# Editing a nanobody against holo-[acyl-carrier-protein] synthase

The target is bacterial holo-[acyl-carrier-protein] synthase.

Target sequence: MAIYGVGIDLIRVERIRELFNKSPEKAMKRLFTGQECDYCLKKRDPAPCFAMRFSAKEAFAKALGTGIGKDVGWKDVEVVPDNLGKPEIRLSKKLREYCLQHGIISWHLSLTDDGEYGAALVVLEKREEKD

Starting nanobody, numbered sequentially rather than by an antibody scheme: QVQLVESGGGLVQAGGSLRLSCAASESISSFLMMGWFRQAPGPEREFVATISSKDDSTYYRNSVKGRFTISRDNAKNTVYLQMNNMKPEDTAVYYCAALGKGGRRGGFEWAYWGQGTQVTVSS

Predicted complex (target, then binder):
């Protein structure tokens, strides 16, 4: 296994509350996919859910080394639960193709929160070369 | 104390229409968003639609886009859900909810809920 990059992001959940309190429609339309909004809005307190998704997108862009806005848009990185409820990253077609062209073959996500803070860790694996 | 009261539920044939109303005991423009949720027997409650108090921007779950319309009348303190081309899978108890004002942690919380109104779609 070879590592292309690692990204970590820490966010105050209150920062997400502040963002939504300014303009909830802008936050949802610009930052989150429909599936992420559907998942988080059903929670009585949606803010930790959105904070972890926001943090995951930031961590992914950090792991790539590009930041959000150039080659990685907010909606190009989507966090969805798998069959066991584990959060996983799903990439847009465009971003997945970008990753493969740069030798990135898989991406791993870990999320945590304590209600006050959320954090995301992303590890990008690259293709190993022969000797 | 904020109270939300839904009305307009009932029985409708597949393909038919119903309009739900949610009357609020105080100004709905003071919340960040108003929303509709639904709960069918067994499955957990699911989001249906929201409307922003600032500019009437709306957001819908994919399965109801193009069929359902959320709207509001600030003068009547009422939020509506117009449900067209209804399907058996729309059968549920529909709840009105308000996000913001009076919630903890800066108000971004679904803090107020109605009692629900039953909607049944027969095939």
């Amino acid at each position: 296994m070879a590592i292309y990059g690692v990204g970590i992001d820490l966010i105050r959940v209150e920062r997400i509350r502040e963002l939504f309190n300014k303009s909830p429609e802008k936050a949802m339309k610009r930052l989150f996919t429909g599936q992420e909004c559907d998942y988080c809005l059903k929670k009585r307190d949606p803010a930790p859910c959105f904070a972890m998704r926001f943090s995951a997108k930031e961590a992914f862009a950090k792991a790539l080394g590009t930041g959000i806005g150039k080659d990685v848009g907010w909606k190009d990185v989507e966090v969805v639960p798998d069959n066991l409820g584990k959060p996983e990253i799903r990439l847009s077609k465009k971003l997945r193709e970008y990753c493969l062209q740069h030798g990135i073959i898989s991406w791993h996500l870990s999320l945590t929160d304590d209600g006050e803070y959320g954090a995301a860790l992303v590890v990008l694996e690259k293709r190993e070369e022969k000797d | 104390q904020v109270q939300l009261v839904e009305s307009g539920g009932g029985l409708v044939q597949a393909g038919g229409s119903l309009r739900l109303s949610c009357a609020a005991s105080e100004s709905i423009s003071s919340f960040l968003m108003m929303g509709w949720f639904r709960q069918a027997p067994g499955p957990e409650r699911e989001f249906v639609a929201t409307i922003s108090s600032k500019d009437d921007s709306t957001y819908y779950r994919n399965s109801v886009k193009g069929r359902f319309t959320i709207s509001r009348d600030n003068a009547k303190n009422t939020v509506y859900l117009q449900m067209n081309n209804m399907k058996p899978e729309d059968t549920a108890v529909y709840y009105c909810a308000a996000l913001g004002k009076g919630g903890r942690r800066g108000g971004f919380e679904w803090a107020y809920w109605g009692q629900g109104t039953q909607v049944t779609v027969s095939s």

All structures and binding effects described here are computed, and none has been measured.

Mutant 1. L32P/T58I is made on the starting design, our first reference, where L32 in CDR1 rests against target N21 and T58 in CDR2 grazes target K29. Swapped into the reference, the pair is predicted to impair binding. P32 only brushes target N21 and P24, I58 has no lasting contact, and binder E109 loses its salt bridge to target R44. Proline may distort CDR1, but the two edits cannot be separated.

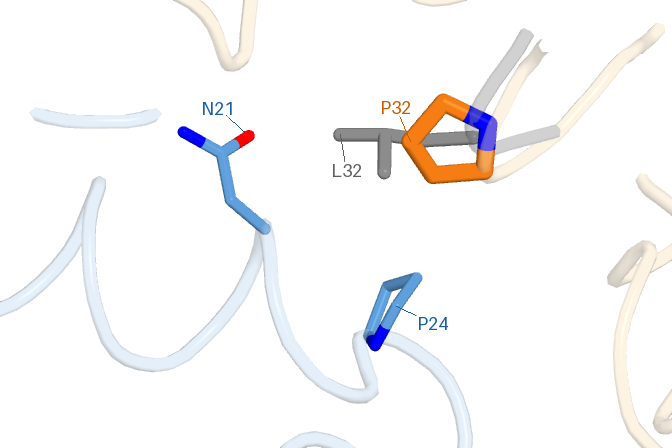
L32P beside target N21 and P24, with the old side chain gray, the new one orange and target residues blue. Throughout, dashed lines are the polar contacts of just the one model drawn; the text goes by what most predictions agree on, which may be fewer bonds.

Mutant 2. S57D/F108W changes a CDR2 serine lying against target E25 and a CDR3 phenylalanine nestled among target R17, F20, P46 and A47. In silico, the pair should raise affinity greatly, and it becomes the reference. Both new residues keep those neighbors, and the W108 backbone hydrogen-bonds to target R17. Binder R105 no longer crowds that same arginine. A larger ring filling the pocket and less charge repulsion could both help, though neither edit can take sole credit.

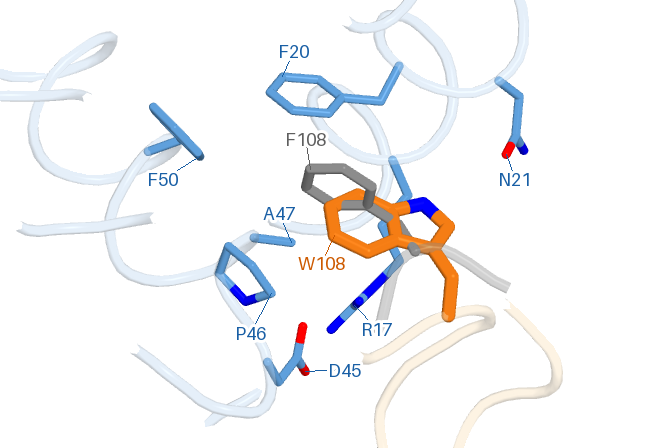
F108W among target R17, F20, N21, P46 and A47.

Mutant 3. Y59Q replaces a CDR2 tyrosine that lies across target E25, M28, K29 and C37. The binder bearing it is predicted to engage the target far less tightly than the reference does. Glutamine makes only glancing contact with the patch and no longer reaches target M28. Methionine, cysteine and the aliphatic stems of the charged residues offer a fairly greasy surface, which a polar amide probably covers poorly.

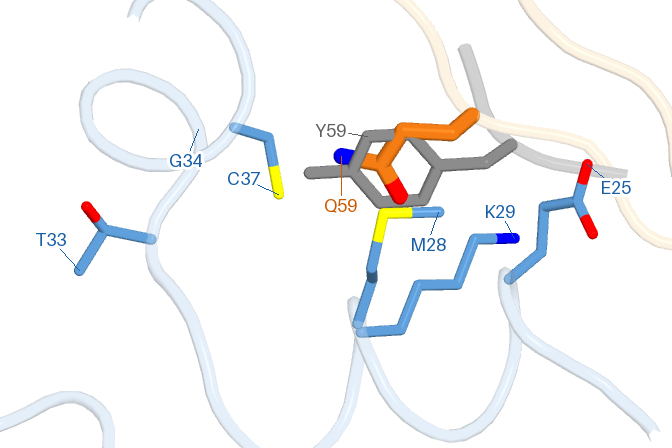
Y59Q beside target E25, M28, K29 and C37.

Mutant 4. Y59E puts an acid in place of the same tyrosine, over the same patch. Modelled binding deteriorates sharply. The complex cannot be placed reliably, so there are no new contacts to read. A carboxylate would plausibly be costly to bury here, especially near target E25.

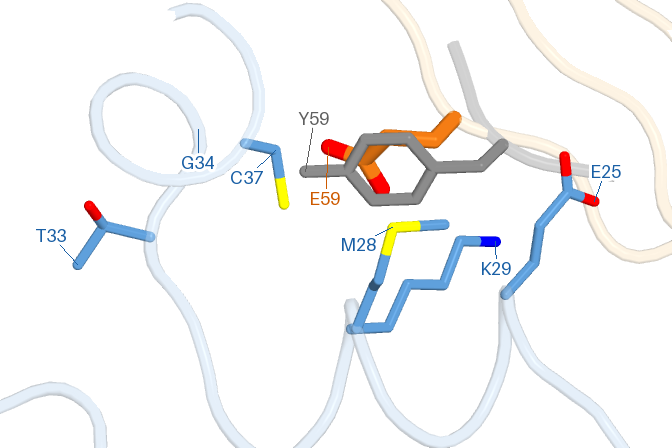
Y59E with target E25, M28, K29 and C37.

Mutant 5. T50G removes the side chain of a CDR2 threonine that hydrogen-bonds to target E25. If it is introduced, binding is expected to weaken greatly. No dependable binding mode emerges. Losing the hydrogen bond is one likely cost, and glycine may also loosen the start of CDR2.

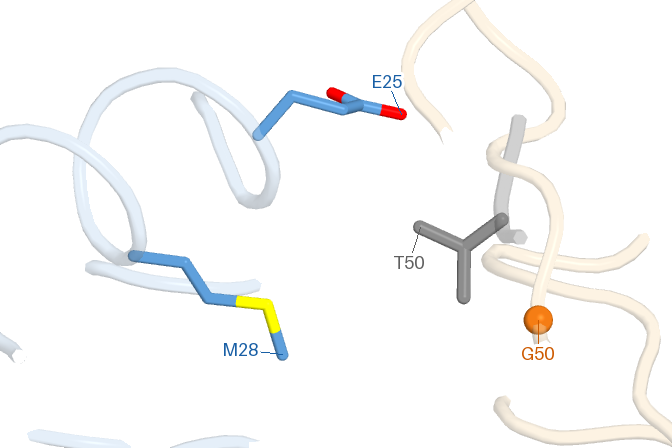
T50G with target E25 and M28.

Mutant 6. L32I/M33A alters adjacent CDR1 residues: in the reference, L32 contacts target F20, N21 and P24, and M33 also leans on that proline. After these edits, the binder should show a large loss in predicted affinity. I32 still meets target N21 and P24, but A33 only skims target E25, and the nanobody shifts on the surface. The missing methionine bulk may leave a gap, although the branched isoleucine could contribute.

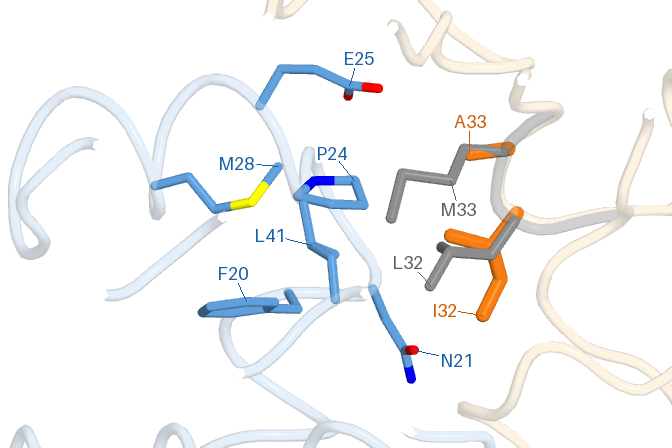
L32I/M33A near target F20, N21, P24, E25 and M28.

Mutant 7. L32V shortens the leucine that contacts target F20, N21 and P24. Swapped in, it leaves predicted binding about the same, and the reference keeps leucine. Valine touches these residues only lightly. Binder W108 loses its backbone hydrogen bond to target R17, while binder L99 settles against target P46. Either close packing at position 32 matters little or these changes offset one another.

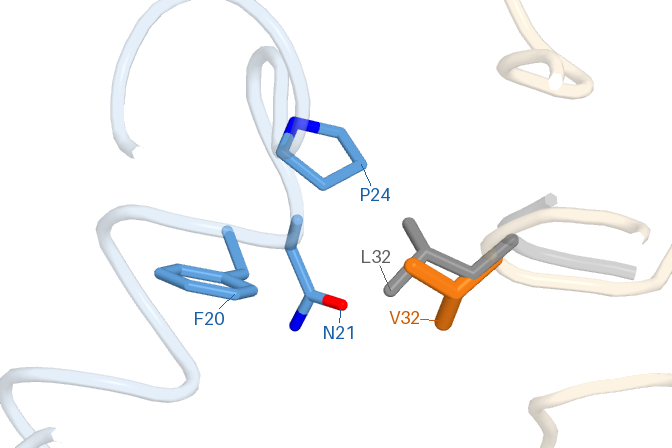
L32V beside target F20, N21 and P24.

Mutant 8. L99R replaces a CDR3 leucine that just reaches target P46. By the calculation, it should lower affinity substantially. The model finds no convincing placement, and so marginal an original contact does not explain the loss. Perhaps the leucine supports the shape of CDR3 in a space that cannot take a long, charged side chain.

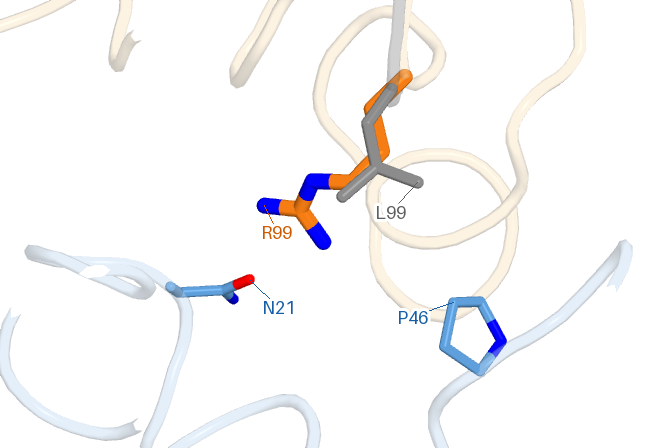
L99R with target N21 and P46.

Mutant 9. T50I/A111F changes the threonine bonded to target E25 and a CDR3 alanine at the fringe of target R44. This binder is modelled as engaging the target much less tightly than the reference. I50 contacts target L41 and gives up the hydrogen bond, while F111 remains peripheral. As with glycine, the missing hydroxyl at position 50 is a reasonable suspect, but A111F may share the blame.

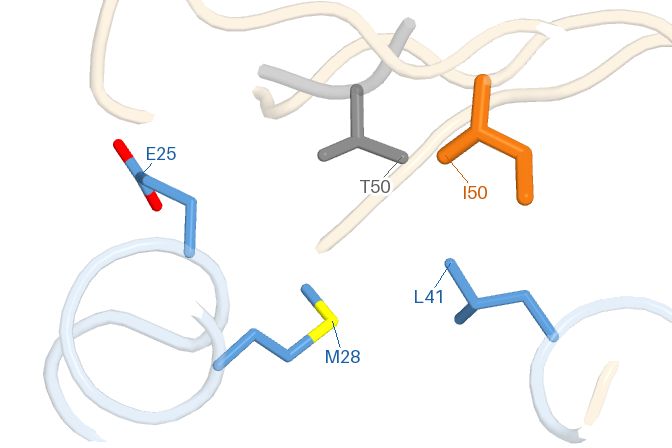
T50I near target E25, M28 and L41.

Mutant 10. T50A on its own trims that threonine, the partner of target E25, to alanine. Computed binding deteriorates markedly, and the arrangement of the complex is uncertain. Alanine lacks glycine's flexibility, so a looser backbone is unlikely to be the whole story. All three replacements lack the hydroxyl, which points to the hydrogen bond.

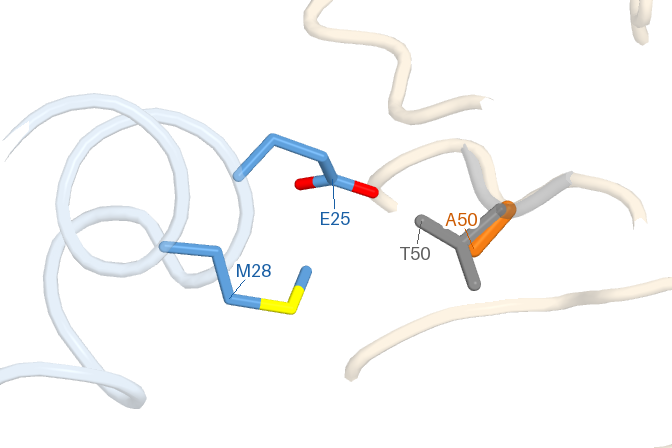
T50A laid onto the reference pose, with target E25 and M28.

Mutant 11. L32F puts an aromatic ring where leucine meets target F20, N21 and P24. With this edit, binding is predicted to weaken. F32 merely grazes target N21 and P24. Binder R61 loses its salt bridge to target D38, and target R17 loses its bond to the binder W108 backbone and again sits near binder R105. Since valine tolerates light contact, the cost more likely comes from the bulky ring unsettling other parts of the interface.

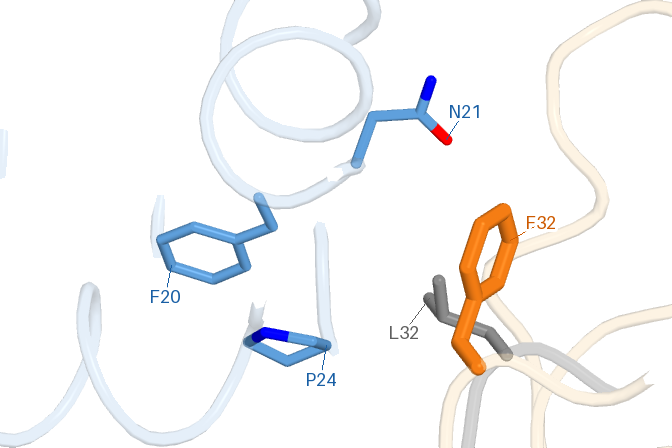
L32F beside target F20, N21 and P24.

Mutant 12. E109Q neutralizes a CDR3 glutamate that lies against target R44 and D45 and forms a salt bridge with the arginine. After the edit, the binder shows a predicted gain in affinity and becomes the reference. Q109 keeps both neighbors and hydrogen-bonds to target R44. Binder L99 closes onto target P46, and binder W108 trades its backbone bond to target R17 for a hydrogen bond to target N21, whose backbone bond with binder K54 is lost. The amide probably satisfies the arginine without repelling the adjacent aspartate.

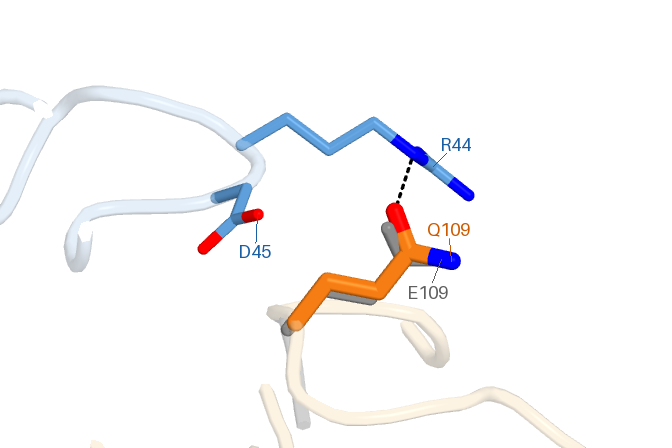
E109Q beside target R44 and D45.

Mutant 13. Y59L substitutes leucine for the tyrosine spanning target E25, M28, K29 and C37. Placed in the reference, it boosts predicted binding and is carried forward. Leucine covers the same residues, while binder M33 gains contact with target M28 and the binder I51 backbone hydrogen-bonds to target E25. A compact hydrophobe seems to preserve the packing while letting CDR2 sit closer.

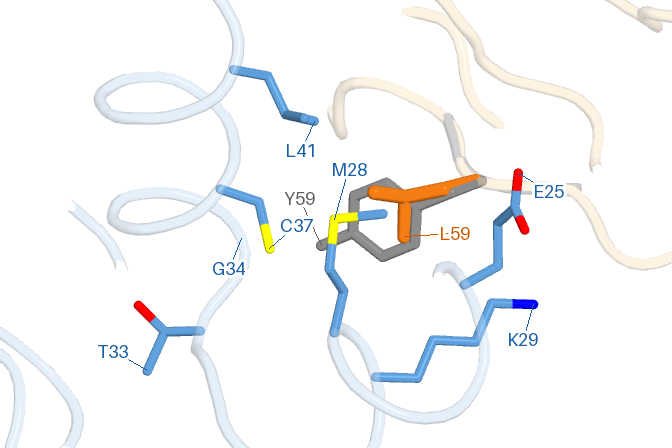
Y59L among target E25, M28, K29 and C37.

Mutant 14. L59R brings a positive charge to the patch the leucine now covers, target E25 included. In silico, affinity should fall steeply. R59 does form a salt bridge with target E25 and touches target C37, but packing against target M28 and K29 goes. Binder T50 and I51 both lose their hydrogen bonds to the glutamate. The new ion pair apparently displaces more useful interactions than it supplies.

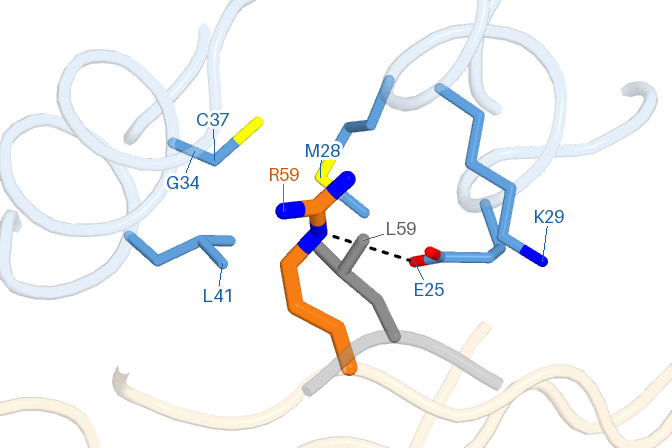
L59R among target E25, M28, K29 and C37.

Mutant 15. M33F replaces the CDR1 methionine resting on target P24 and M28. The resulting binder is expected to hold the target far less tightly than the reference does. There is no trustworthy complex to inspect. A rigid ring may simply not fit a space to which flexible methionine can adapt.

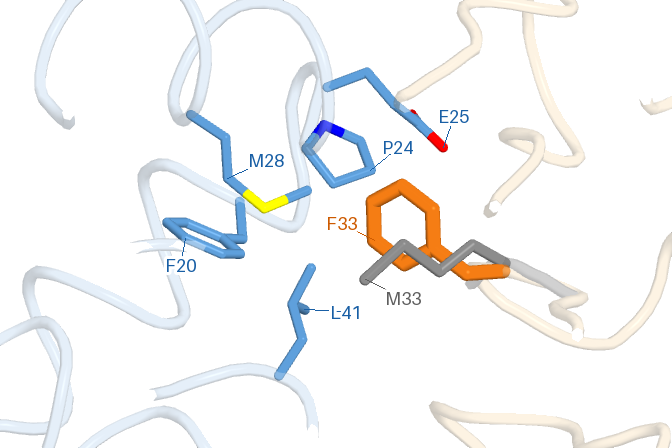
M33F laid onto the reference pose, with target F20, P24, E25, M28 and L41.

Mutant 16. D55E/L59I lengthens a CDR2 aspartate that skims target S23 and moves the branch point of the leucine on target E25, M28, K29 and C37. Predicted binding worsens greatly. E55 only brushes target K26, I59 retains just target M28 and K29, and the salt bridge from binder R61 to target D38 disappears. Shape may therefore matter alongside hydrophobicity at position 59, though an effect of D55E cannot be excluded.

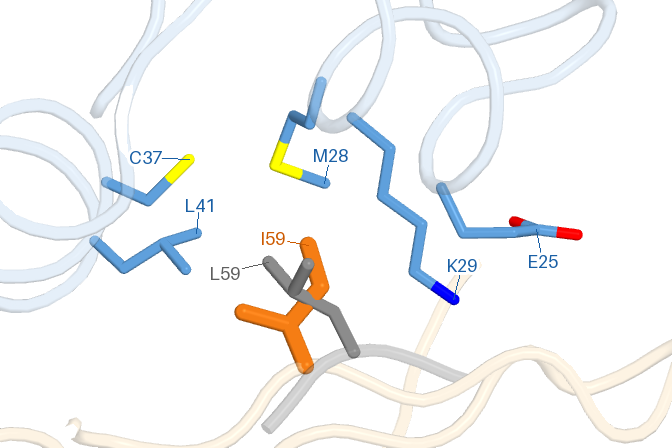
L59I near target E25, M28, K29 and C37.

Mutant 17. I51F/L59S changes the CDR2 isoleucine whose backbone bonds to target E25, together with the leucine covering the patch around target M28. If both are introduced, modelled binding weakens severely, and the nanobody has no well-defined position. Serine is probably too small and polar for the patch, and phenylalanine may disturb CDR2, but their contributions are unresolved.

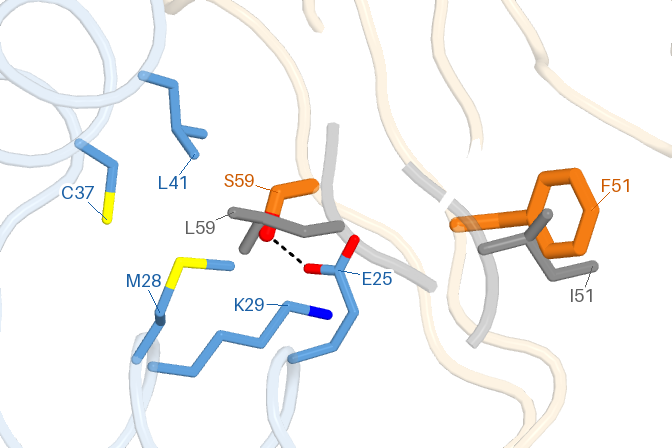
I51F/L59S with target E25, M28, K29, C37 and L41.

The best design overall is mutant 13, which carries S57D/Y59L/F108W/E109Q. It is predicted to bind far better than the starting nanobody, and its interface is modelled with confidence.

Final sequence: QVQLVESGGGLVQAGGSLRLSCAASESISSFLMMGWFRQAPGPEREFVATISSKDDDTLYRNSVKGRFTISRDNAKNTVYLQMNNMKPEDTAVYYCAALGKGGRRGGWQWAYWGQGTQVTVSS

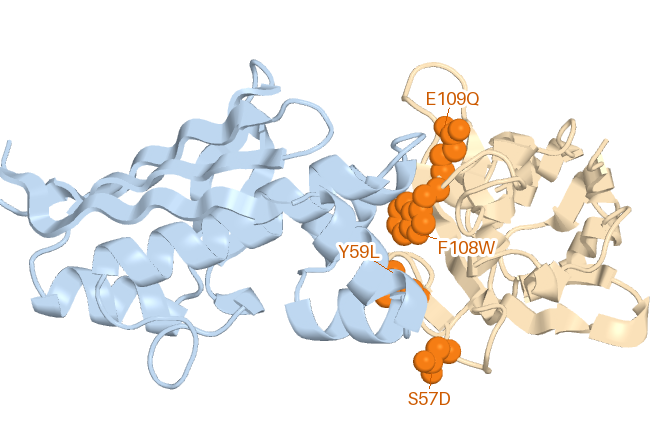
The final complex, with the target pale blue, the binder pale orange and side chains that differ from the start as orange spheres.

The predictions favor a binder that grips the target's helices and the adjoining loop together. In CDR3, that means a large aromatic at 108 against target R17, F20, P46 and A47, and a neutral hydrogen-bonding residue at 109 beside target R44 and D45. The evidence for tryptophan at 108 is shared with binder D57, which ends up bonded to target S23 and K26. Binder W110 holds the target backbone at L41 and R44, and framework residues E44, F47 and R61 meet the target's D38 to K42 stretch, although these binder positions are untested.

Around target E25 and M28, the models prefer threonine at binder position 50 for its hydrogen bond, leucine at 59 for compact hydrophobic cover, and flexible methionine at 33. Leucine or valine serves at 32, and leucine at 99. They argue against polar or charged residues at 59, aromatic rings at 32 or 33, arginine at 99 and loss of the hydroxyl at 50.